A nanobody against a PPC domain-containing protein

Our target is a PPC domain-containing protein from unclassified Candidatus Bipolaricaulota, and the sequence may represent just one domain of it.

Target sequence: MIEVRKEEDVFVRMFDGEDLLAGLSGLSVDSALILGGIGMVRDLRLGYWNGNAYEEHRIDEPTELLTMQGNIAMHGSERVVHCHASVARRDGTVAGGHLLAAKVANTAEIALRLPPGISLERREEATGLIGLYPTG

Starting nanobody (VHH), 119 residues: QLQLVESGGGLVQPGGSLRLSCEASGFPNQRPAVGWYRQAPGKQRELVAFINVESDTFYADSVKGRFTISRDNAKNTVYLQMNSLRPEDTAIYYCAALDIVGGMAVVYWGKGTPVTVSS

Folding the sequences together gives this model.
């Protein structure tokens, strides 16, 4: 993984075979916006929240990563990565959802921003949601 | 409570071997994905090796062919076998577990174990 940071801008290049969430989890940041990610992924797991659990949809073949957005925040001392993504299959059909796992196929190119004067916090809510609470 | 404890670091000569251990406790219902990261003085932390929940592995190019990550699910332990060690491998080595909680990737870090490779 290549990481370049200047001021609030962070650019990441991941190589073939890297784990997408493991790469992001290695960034030494407490609060970040994941502005976008493009490239290709394989062994993709996407989730849909059905009210009780995430229903998992798997796409093992390589797909074009069209969008990836999210945030990095803190729940106490623990870093939390929350992402959604959309991909295109070889035939051009699109699938998307909550990003649960992905392996980089060929390349991934990701832009992040550190939000000046804003802390992104996660808090457990009465419903069991680990909700986002920005402070500043 | 969730904890990661690294062990097996130390001083070794170039060409030597070490085996690092990462013992996970308090992960009640899953075998989390685990990465080994390292940080040398004045450098950014880098991913060295990774094993996912399905036991698929990844290695950084700098360690490929020399390091092997493996898992013992019965002991809740992940190992990093480091062979043919070089002075450039000198760093603090951290294990980190990535677990999906409420659909979010939650990262748990160990305290680190130092590795020094010197002649």
């Amino acid at each position: 993984m290549i990481e370049v940071r200047k001021e609030e801008d962070v650019f990441v290049r991941m190589f073939d075979g890297e784990d997408l969430l493991a790469g992001l989890s290695g960034l030494s940041v407490d609060s970040a916006l994941i502005l976008g990610g493009i490239g290709m992924v394989r062994d993709l797991r996407l989730g849909y929240w059905n009210g009780n659990a995430y229903e998992e949809h798997r796409i093992d073949e390589p797909t074009e990563l069209l969008t990836m957005q999210g945030n990095i925040a803190m729940h106490g001392s623990e870093r939390v990565v929350h992402c959604h993504a959309s991909v295109a299959r070889r035939d051009g059909t699109v699938a998307g959802g909550h990003l649960l796992a992905a392996k980089v196929a060929n390349t991934a190119e990701i832009a992040l921003r550190l939000p000046p004067g804003i802390s992104l916090e996660r808090r457990e809510e009465a419903t069991g949601l680990i909700g986002l609470y920005p402070t500043g | 409570q969730l904890q990661l404890v690294e062990s097996g670091g130390g001083l070794v000569q170039p060409g030597g071997s070490l085996r690092l251990s990462c013992e996970a406790s308090g992960f009640p219902n899953q075998r989390p994905a685990v990465g080994w990261y390292r940080q040398a003085p004045g450098k950014q932390r880098e991913l060295v090796a990774f094993i996912n929940v399905e036991s698929d592995t990844f290695y950084a190019d700098s360690v490929k062919g020399r390091f092997t990550i493996s898992r013992d699910n019965a002991k809740n332990t992940v190992y990093l076998q480091m062979n043919s060690l070089r002075p450039e491998d000198t760093a603090i080595y951290y294990c980190a577990a990535l677990d999906i909680v409420g659909g979010m990737a939650v990262v748990y870090w160990g305290k680190g174990t130092p590795v020094t490779v010197s002649s």

Numbering runs sequentially along each chain and follows no antibody scheme. The site on the target takes in a helix around Leu21 to Gly26, the loop before it, a strand from Glu78 to His82, and nearby strand residues such as Arg58 and His98. The nanobody meets this surface with CDR2, CDR3 and part of its framework.

Every structure and every effect on binding described here is computed, and none is measured by experiment. Each round makes one replacement in the reference, meaning the best design so far, and compares the result with it.

Round 1 makes G103I in CDR3, where the backbone of Gly103 hydrogen-bonds to target His98. Does binding go up, go down or stay flat?

Prediction: Down. The variant has no reliable modelled pose. Glycine may be needed here for its small size or its backbone freedom, and the starting design remains the reference.

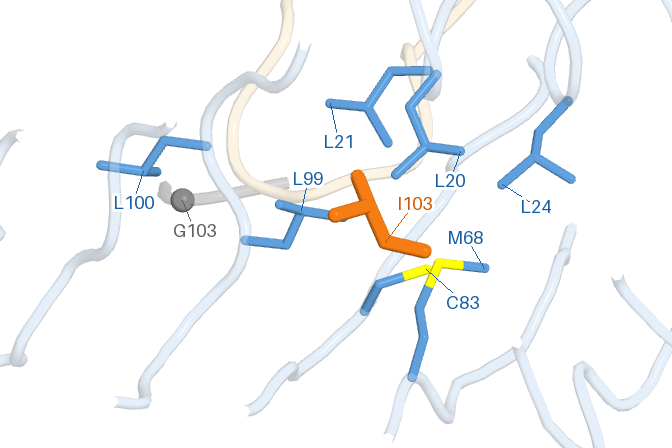
G103I is overlaid on the reference pose near target Leu21, Met68 and Leu100, with the old residue gray, the new one orange and the target's residues blue. These views use one predicted model apiece and draw its polar contacts as dashes; the text goes by what most predictions agree on, which may be fewer bonds.

Round 2 tries F50V in CDR2. The ring of Phe50 rests against target Asp19 and Ala22. Would you call the variant better, worse or a tie?

Prediction: Far worse. Its placement on the target is uncertain, but a short, branched valine probably cannot cover the start of the helix as the ring does. Phe50 stays.

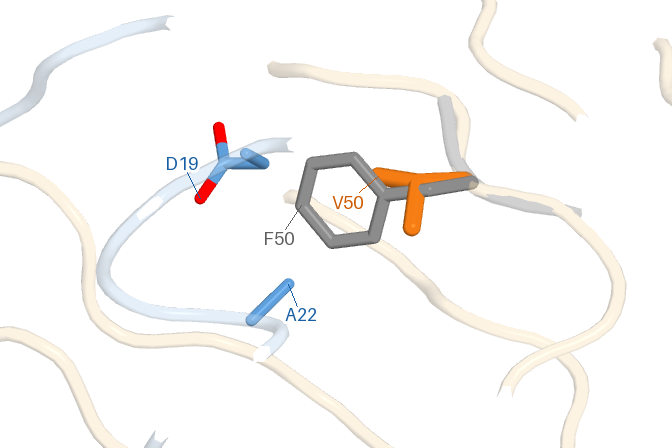
F50V is overlaid on the reference pose beside target Asp19 and Ala22.

Round 3 moves to another CDR2 ring, Phe58, which lies against target Gly17 and Glu18. Does binding survive F58D intact?

Prediction: No, it weakens greatly. There is no dependable structure to inspect, though a carboxylate would plausibly be repelled by a target loop carrying Asp16, Glu18 and Asp19. The reference stands.

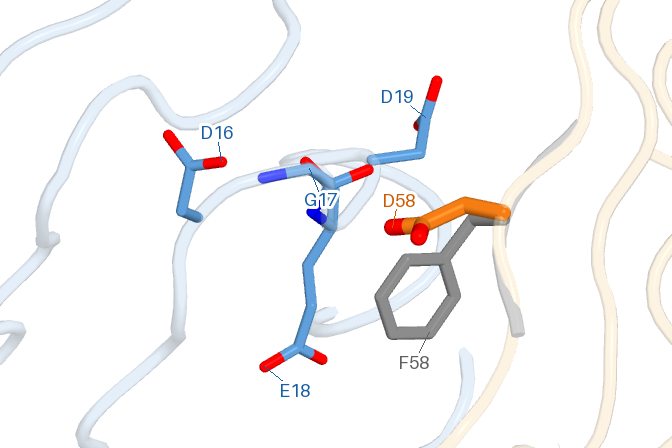
F58D is overlaid on the reference pose beside target Asp16, Gly17, Glu18 and Asp19.

Round 4 makes F58L, exchanging the same ring on target Gly17 and Glu18 for an aliphatic side chain. Is binding up, down or flat?

Prediction: Down. The new contacts cannot be assigned with confidence. Leucine may keep much of the bulk while losing the flat face that lay against the loop. It is not carried forward.

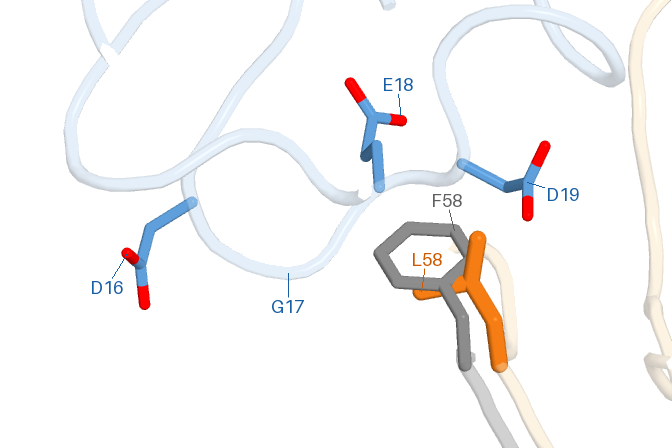
F58L is shown with the target stretch from Asp16 to Asp19.

Round 5 tries V106T in CDR3, where Val106 touches target Glu78 and Val80. Better, worse or a tie?

Prediction: A tie. Thr106 touches the same residues. Threonine has nearly the shape of valine, so the position seems to tolerate a hydroxyl when the shape is preserved. A tie leaves the reference unchanged.

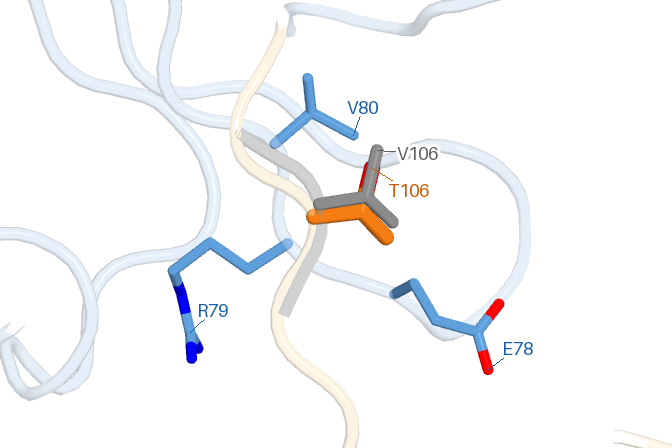
V106T is shown with target Glu78, Arg79 and Val80.

Round 6 shortens Glu54 in CDR2, which forms salt bridges with target Arg45 and Arg58. Does binding come through E54D intact?

Prediction: Yes, essentially intact. Asp54 keeps the bridge to target Arg58 and loses the one to target Arg45, which suggests that the latter adds little. The reference keeps Glu54.

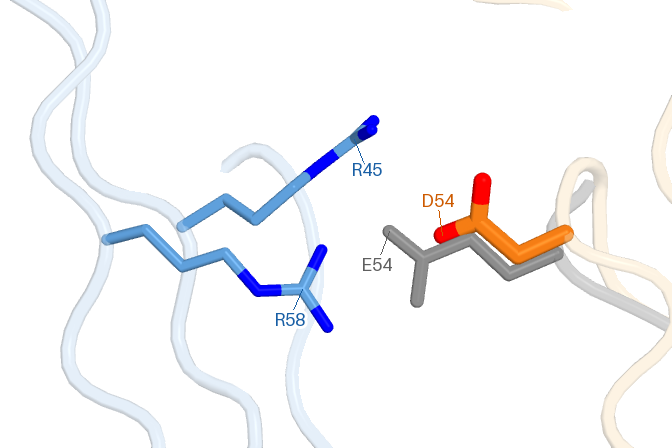
E54D is shown with target Arg45 and Arg58.

Round 7 makes V53A next door, where Val53 only grazes target Arg45. Up, down or flat for binding?

Prediction: Down. The variant's pose is unresolved, and so faint a contact does not explain the loss. Valine might help hold CDR2 in shape, and it stays.

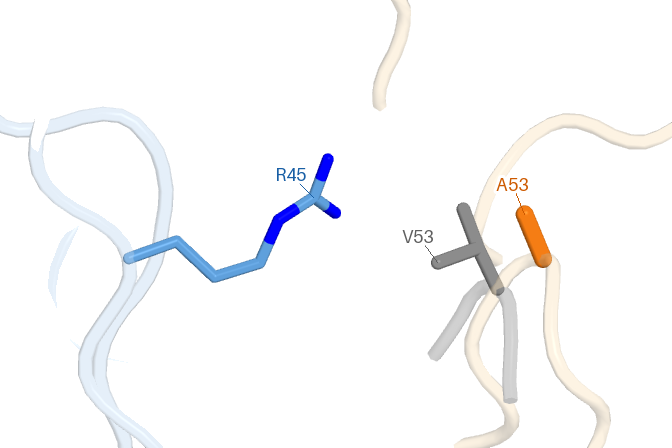
V53A is shown with target Arg45.

Round 8 tries M104S in CDR3. Met104 lies among target Val80, His82, Arg122 and Ile130. Which label fits: better, worse or tie?

Prediction: Far worse. No trustworthy pose emerges. The long, flexible side chain of methionine can follow an uneven surface, and a small polar serine would probably leave that surface uncovered. Met104 is retained.

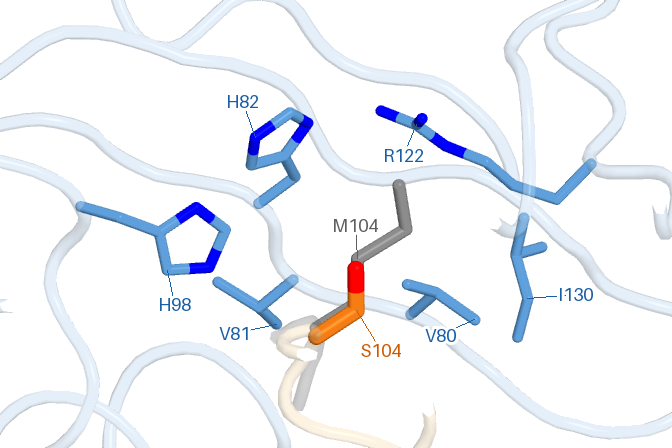
M104S is shown with target residues including Val80, His82, Arg122 and Ile130.

Round 9 returns to Phe58 and its contacts with target Gly17 and Glu18. Does binding survive F58S intact?

Prediction: Yes, and it improves. Ser58 only brushes target Gly17 and Asp19, but the nanobody's Leu47 and Leu98 both gain contact with target Ala22. A small, neutral residue may let the nanobody settle against the helix, avoiding both the bulk of phenylalanine or leucine and the charge of aspartate. The F58S variant becomes the reference.

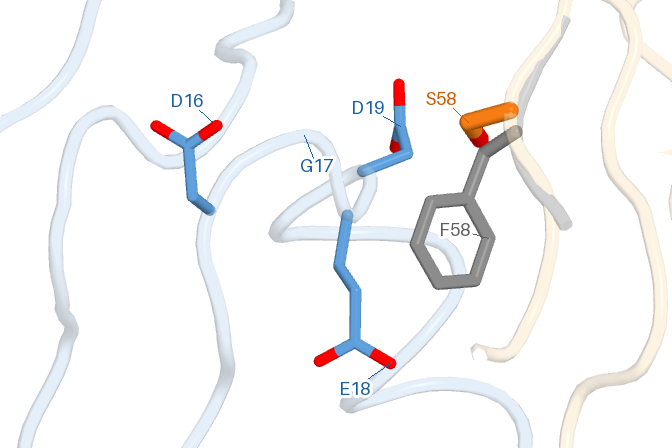
F58S is shown with target Asp16, Gly17, Glu18 and Asp19.

Round 10 makes G103I in this new reference, where the Gly103 backbone still hydrogen-bonds to target His98. Does binding rise, fall or hold level?

Prediction: It falls steeply. Again the variant cannot be placed reliably. A loss in both backgrounds suggests a local constraint, perhaps too little room for a branched side chain. Gly103 stays.

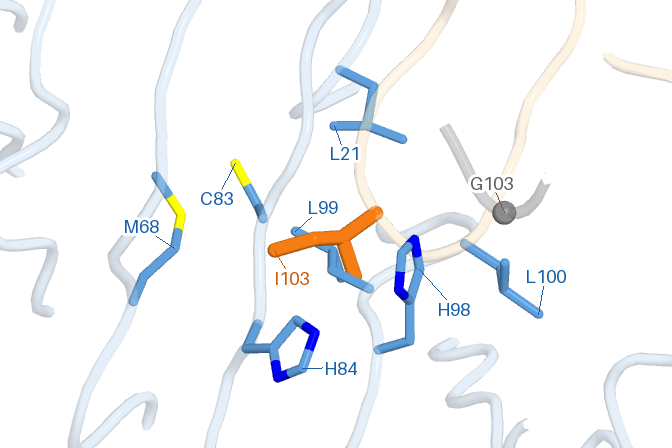
G103I is overlaid on the reference pose near target Leu21, Cys83, His98 and Leu100.

Round 11 tries L98M in CDR3, where Leu98 now contacts target Leu21 and Ala22. Is the variant better, worse or tied?

Prediction: Far worse. With the pose in doubt, the reason is tentative. Methionine is also hydrophobic, so the branched shape of leucine may be what suits this helix. The reference is unchanged.

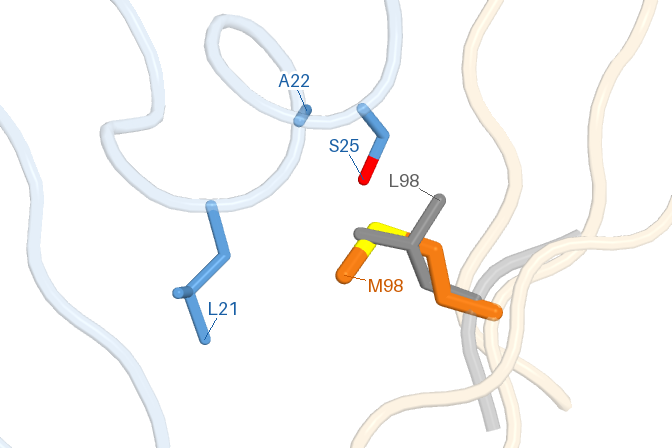
L98M is shown with target Leu21, Ala22 and Ser25.

Round 12 concerns Ala105 in CDR3, whose backbone hydrogen-bonds to the backbone of target Val81. Does binding survive A105I intact?

Prediction: Yes, and it improves greatly. Ile105 keeps that bond and adds packing against target Leu21 and Leu100. The nanobody's Ile100 also reaches target Leu100, while its Val106 loses contact with target Val80. The larger side chain appears to fill a hydrophobic space that alanine leaves open. The reference is now F58S+A105I.

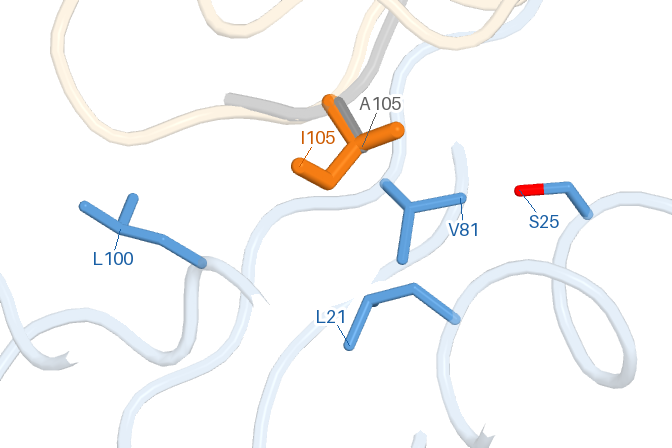
A105I is shown with target Leu21, Ser25, Val81 and Leu100.

Round 13 makes F50N, putting an amide where the Phe50 ring covers target Asp19 and Ala22. Is binding up, down or flat?

Prediction: Far down. Asn50 still touches both residues and even hydrogen-bonds to target Asp19. Taken with the valine result, this suggests that the broad aromatic surface matters, and that a hydrogen bond competing with water is a poor substitute. Phe50 stays.

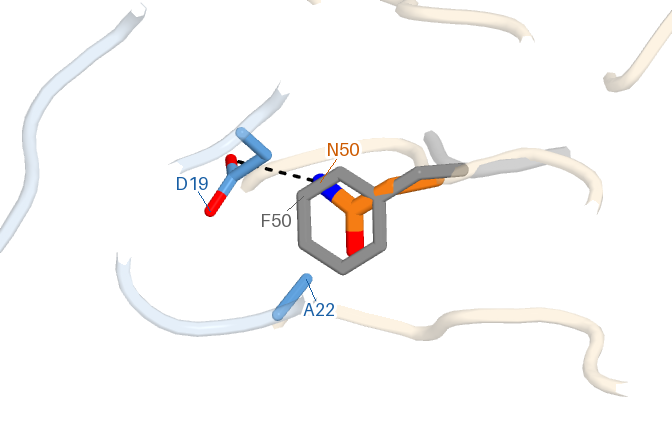
F50N is shown with target Asp19 and Ala22.

Round 14 tries L98F. In the current reference, Leu98 sits against target Leu21, Ala22 and Ser25. How would you tag it: better, worse or tie?

Prediction: Far worse. Phe98 keeps target Ala22 and Ser25 but loses Leu21, and the nanobody's Trp109 comes away from target Gly26. The rigid ring probably disturbs the fit along the helix. As with methionine, being hydrophobic seems insufficient, and Leu98 remains.

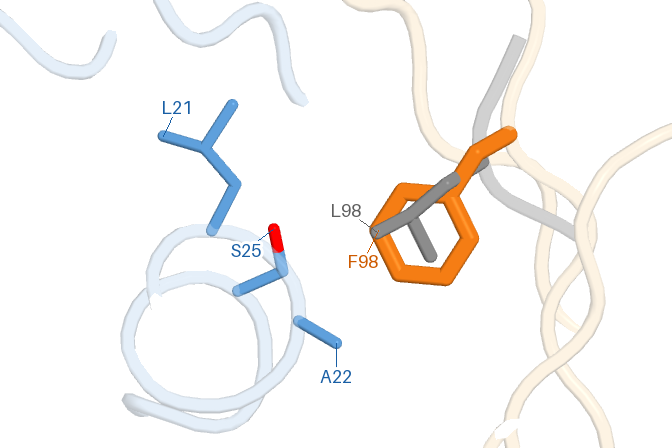
L98F is shown with target Leu21, Ala22 and Ser25.

Round 15 turns to Gly102 in CDR3, which makes a backbone hydrogen bond to target Tyr54. Does binding come through G102I intact?

Prediction: No, it weakens sharply. The modelled arrangement is too uncertain to read contacts from. Like its glycine neighbour, Gly102 may allow a tight turn that isoleucine cannot easily adopt. The reference stands.

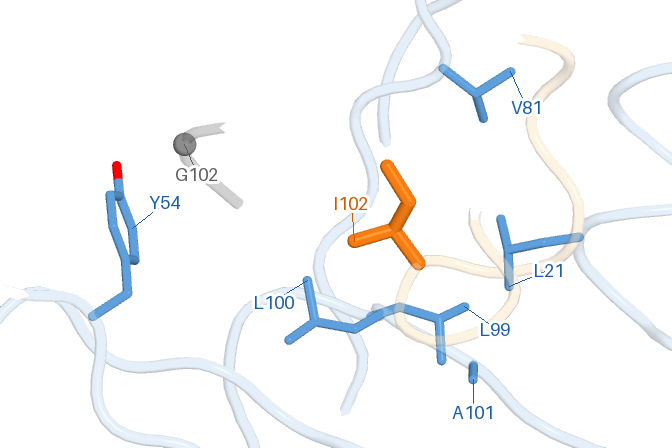
G102I is overlaid on the reference pose near target Tyr54, Leu99 and Leu100.

Round 16 makes E54D in a reference where Glu54 forms a salt bridge with target Arg58 alone. Up, down or flat for binding?

Prediction: Flat. Asp54 makes the same bridge, so either length of acidic side chain seems able to reach the flexible arginine. Glu54 is kept.

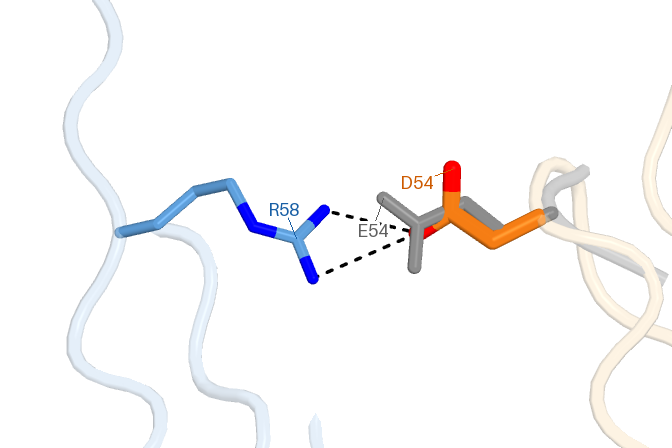
E54D is shown with target Arg58.

Round 17 tries I105L. Ile105 rests on target Leu21 and Leu100 and shares a backbone hydrogen bond with target Val81. Is its isomer better, worse or a tie?

Prediction: Far worse. Leu105 keeps the backbone bond and the contact with target Leu21, but leans on target Val81 in place of Leu100. Elsewhere, the nanobody's Leu98 parts from target Leu21, its Ile100 from target Leu100, and its Gly102 from target Tyr54. Moving the branch point by one carbon apparently shifts much of CDR3. Ile105 stays.

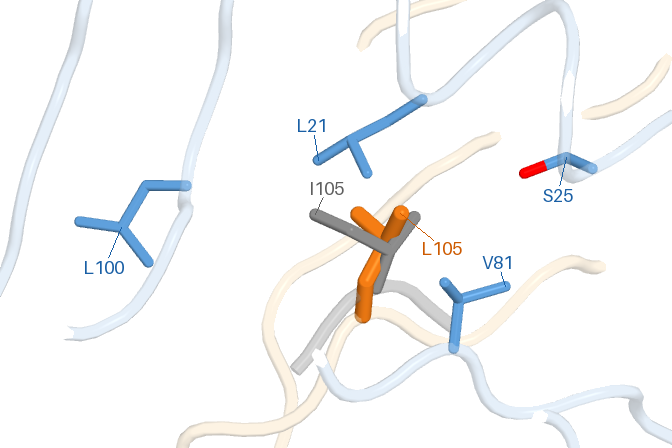
I105L is shown with target Leu21, Ser25, Val81 and Leu100.

The best design of the series is therefore F58S+A105I. It is predicted to bind far better than the start, and its interface is modelled with confidence.

Final sequence: QLQLVESGGGLVQPGGSLRLSCEASGFPNQRPAVGWYRQAPGKQRELVAFINVESDTSYADSVKGRFTISRDNAKNTVYLQMNSLRPEDTAIYYCAALDIVGGMIVVYWGKGTPVTVSS

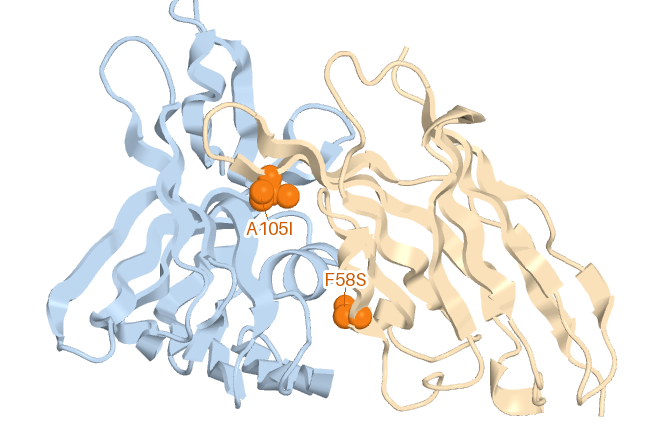
The whole final complex is shown with the target pale blue, the nanobody pale orange and the side chains changed by F58S+A105I as orange spheres.

So what does this target want from a binder? The predictions favor a CDR3 that pairs its backbone with the target strand, through positions 105 and 107 to target Val81 and Arg79, and carries closely fitted hydrophobic side chains. These are leucine at 98 against the helix, methionine at 104 over target Val80 and His82, and isoleucine at 105 against target Leu21 and Leu100. They also favor glycine at 102 and 103, where the backbone bonds to target Tyr54 and His98, while position 106 accepts valine or threonine.

In CDR2, the predictions favor an aromatic ring at 50, valine over alanine at 53, either acid at 54 facing target Arg58, and a small, neutral serine at 58. They disfavor negative charge or bulk at 58 beside the target's acidic loop, smaller side chains at 50 and 104, and isoleucine in place of the glycine pair. At 98 and 105 they warn against even conservative hydrophobic swaps, because the exact shape of the side chain appears to matter there.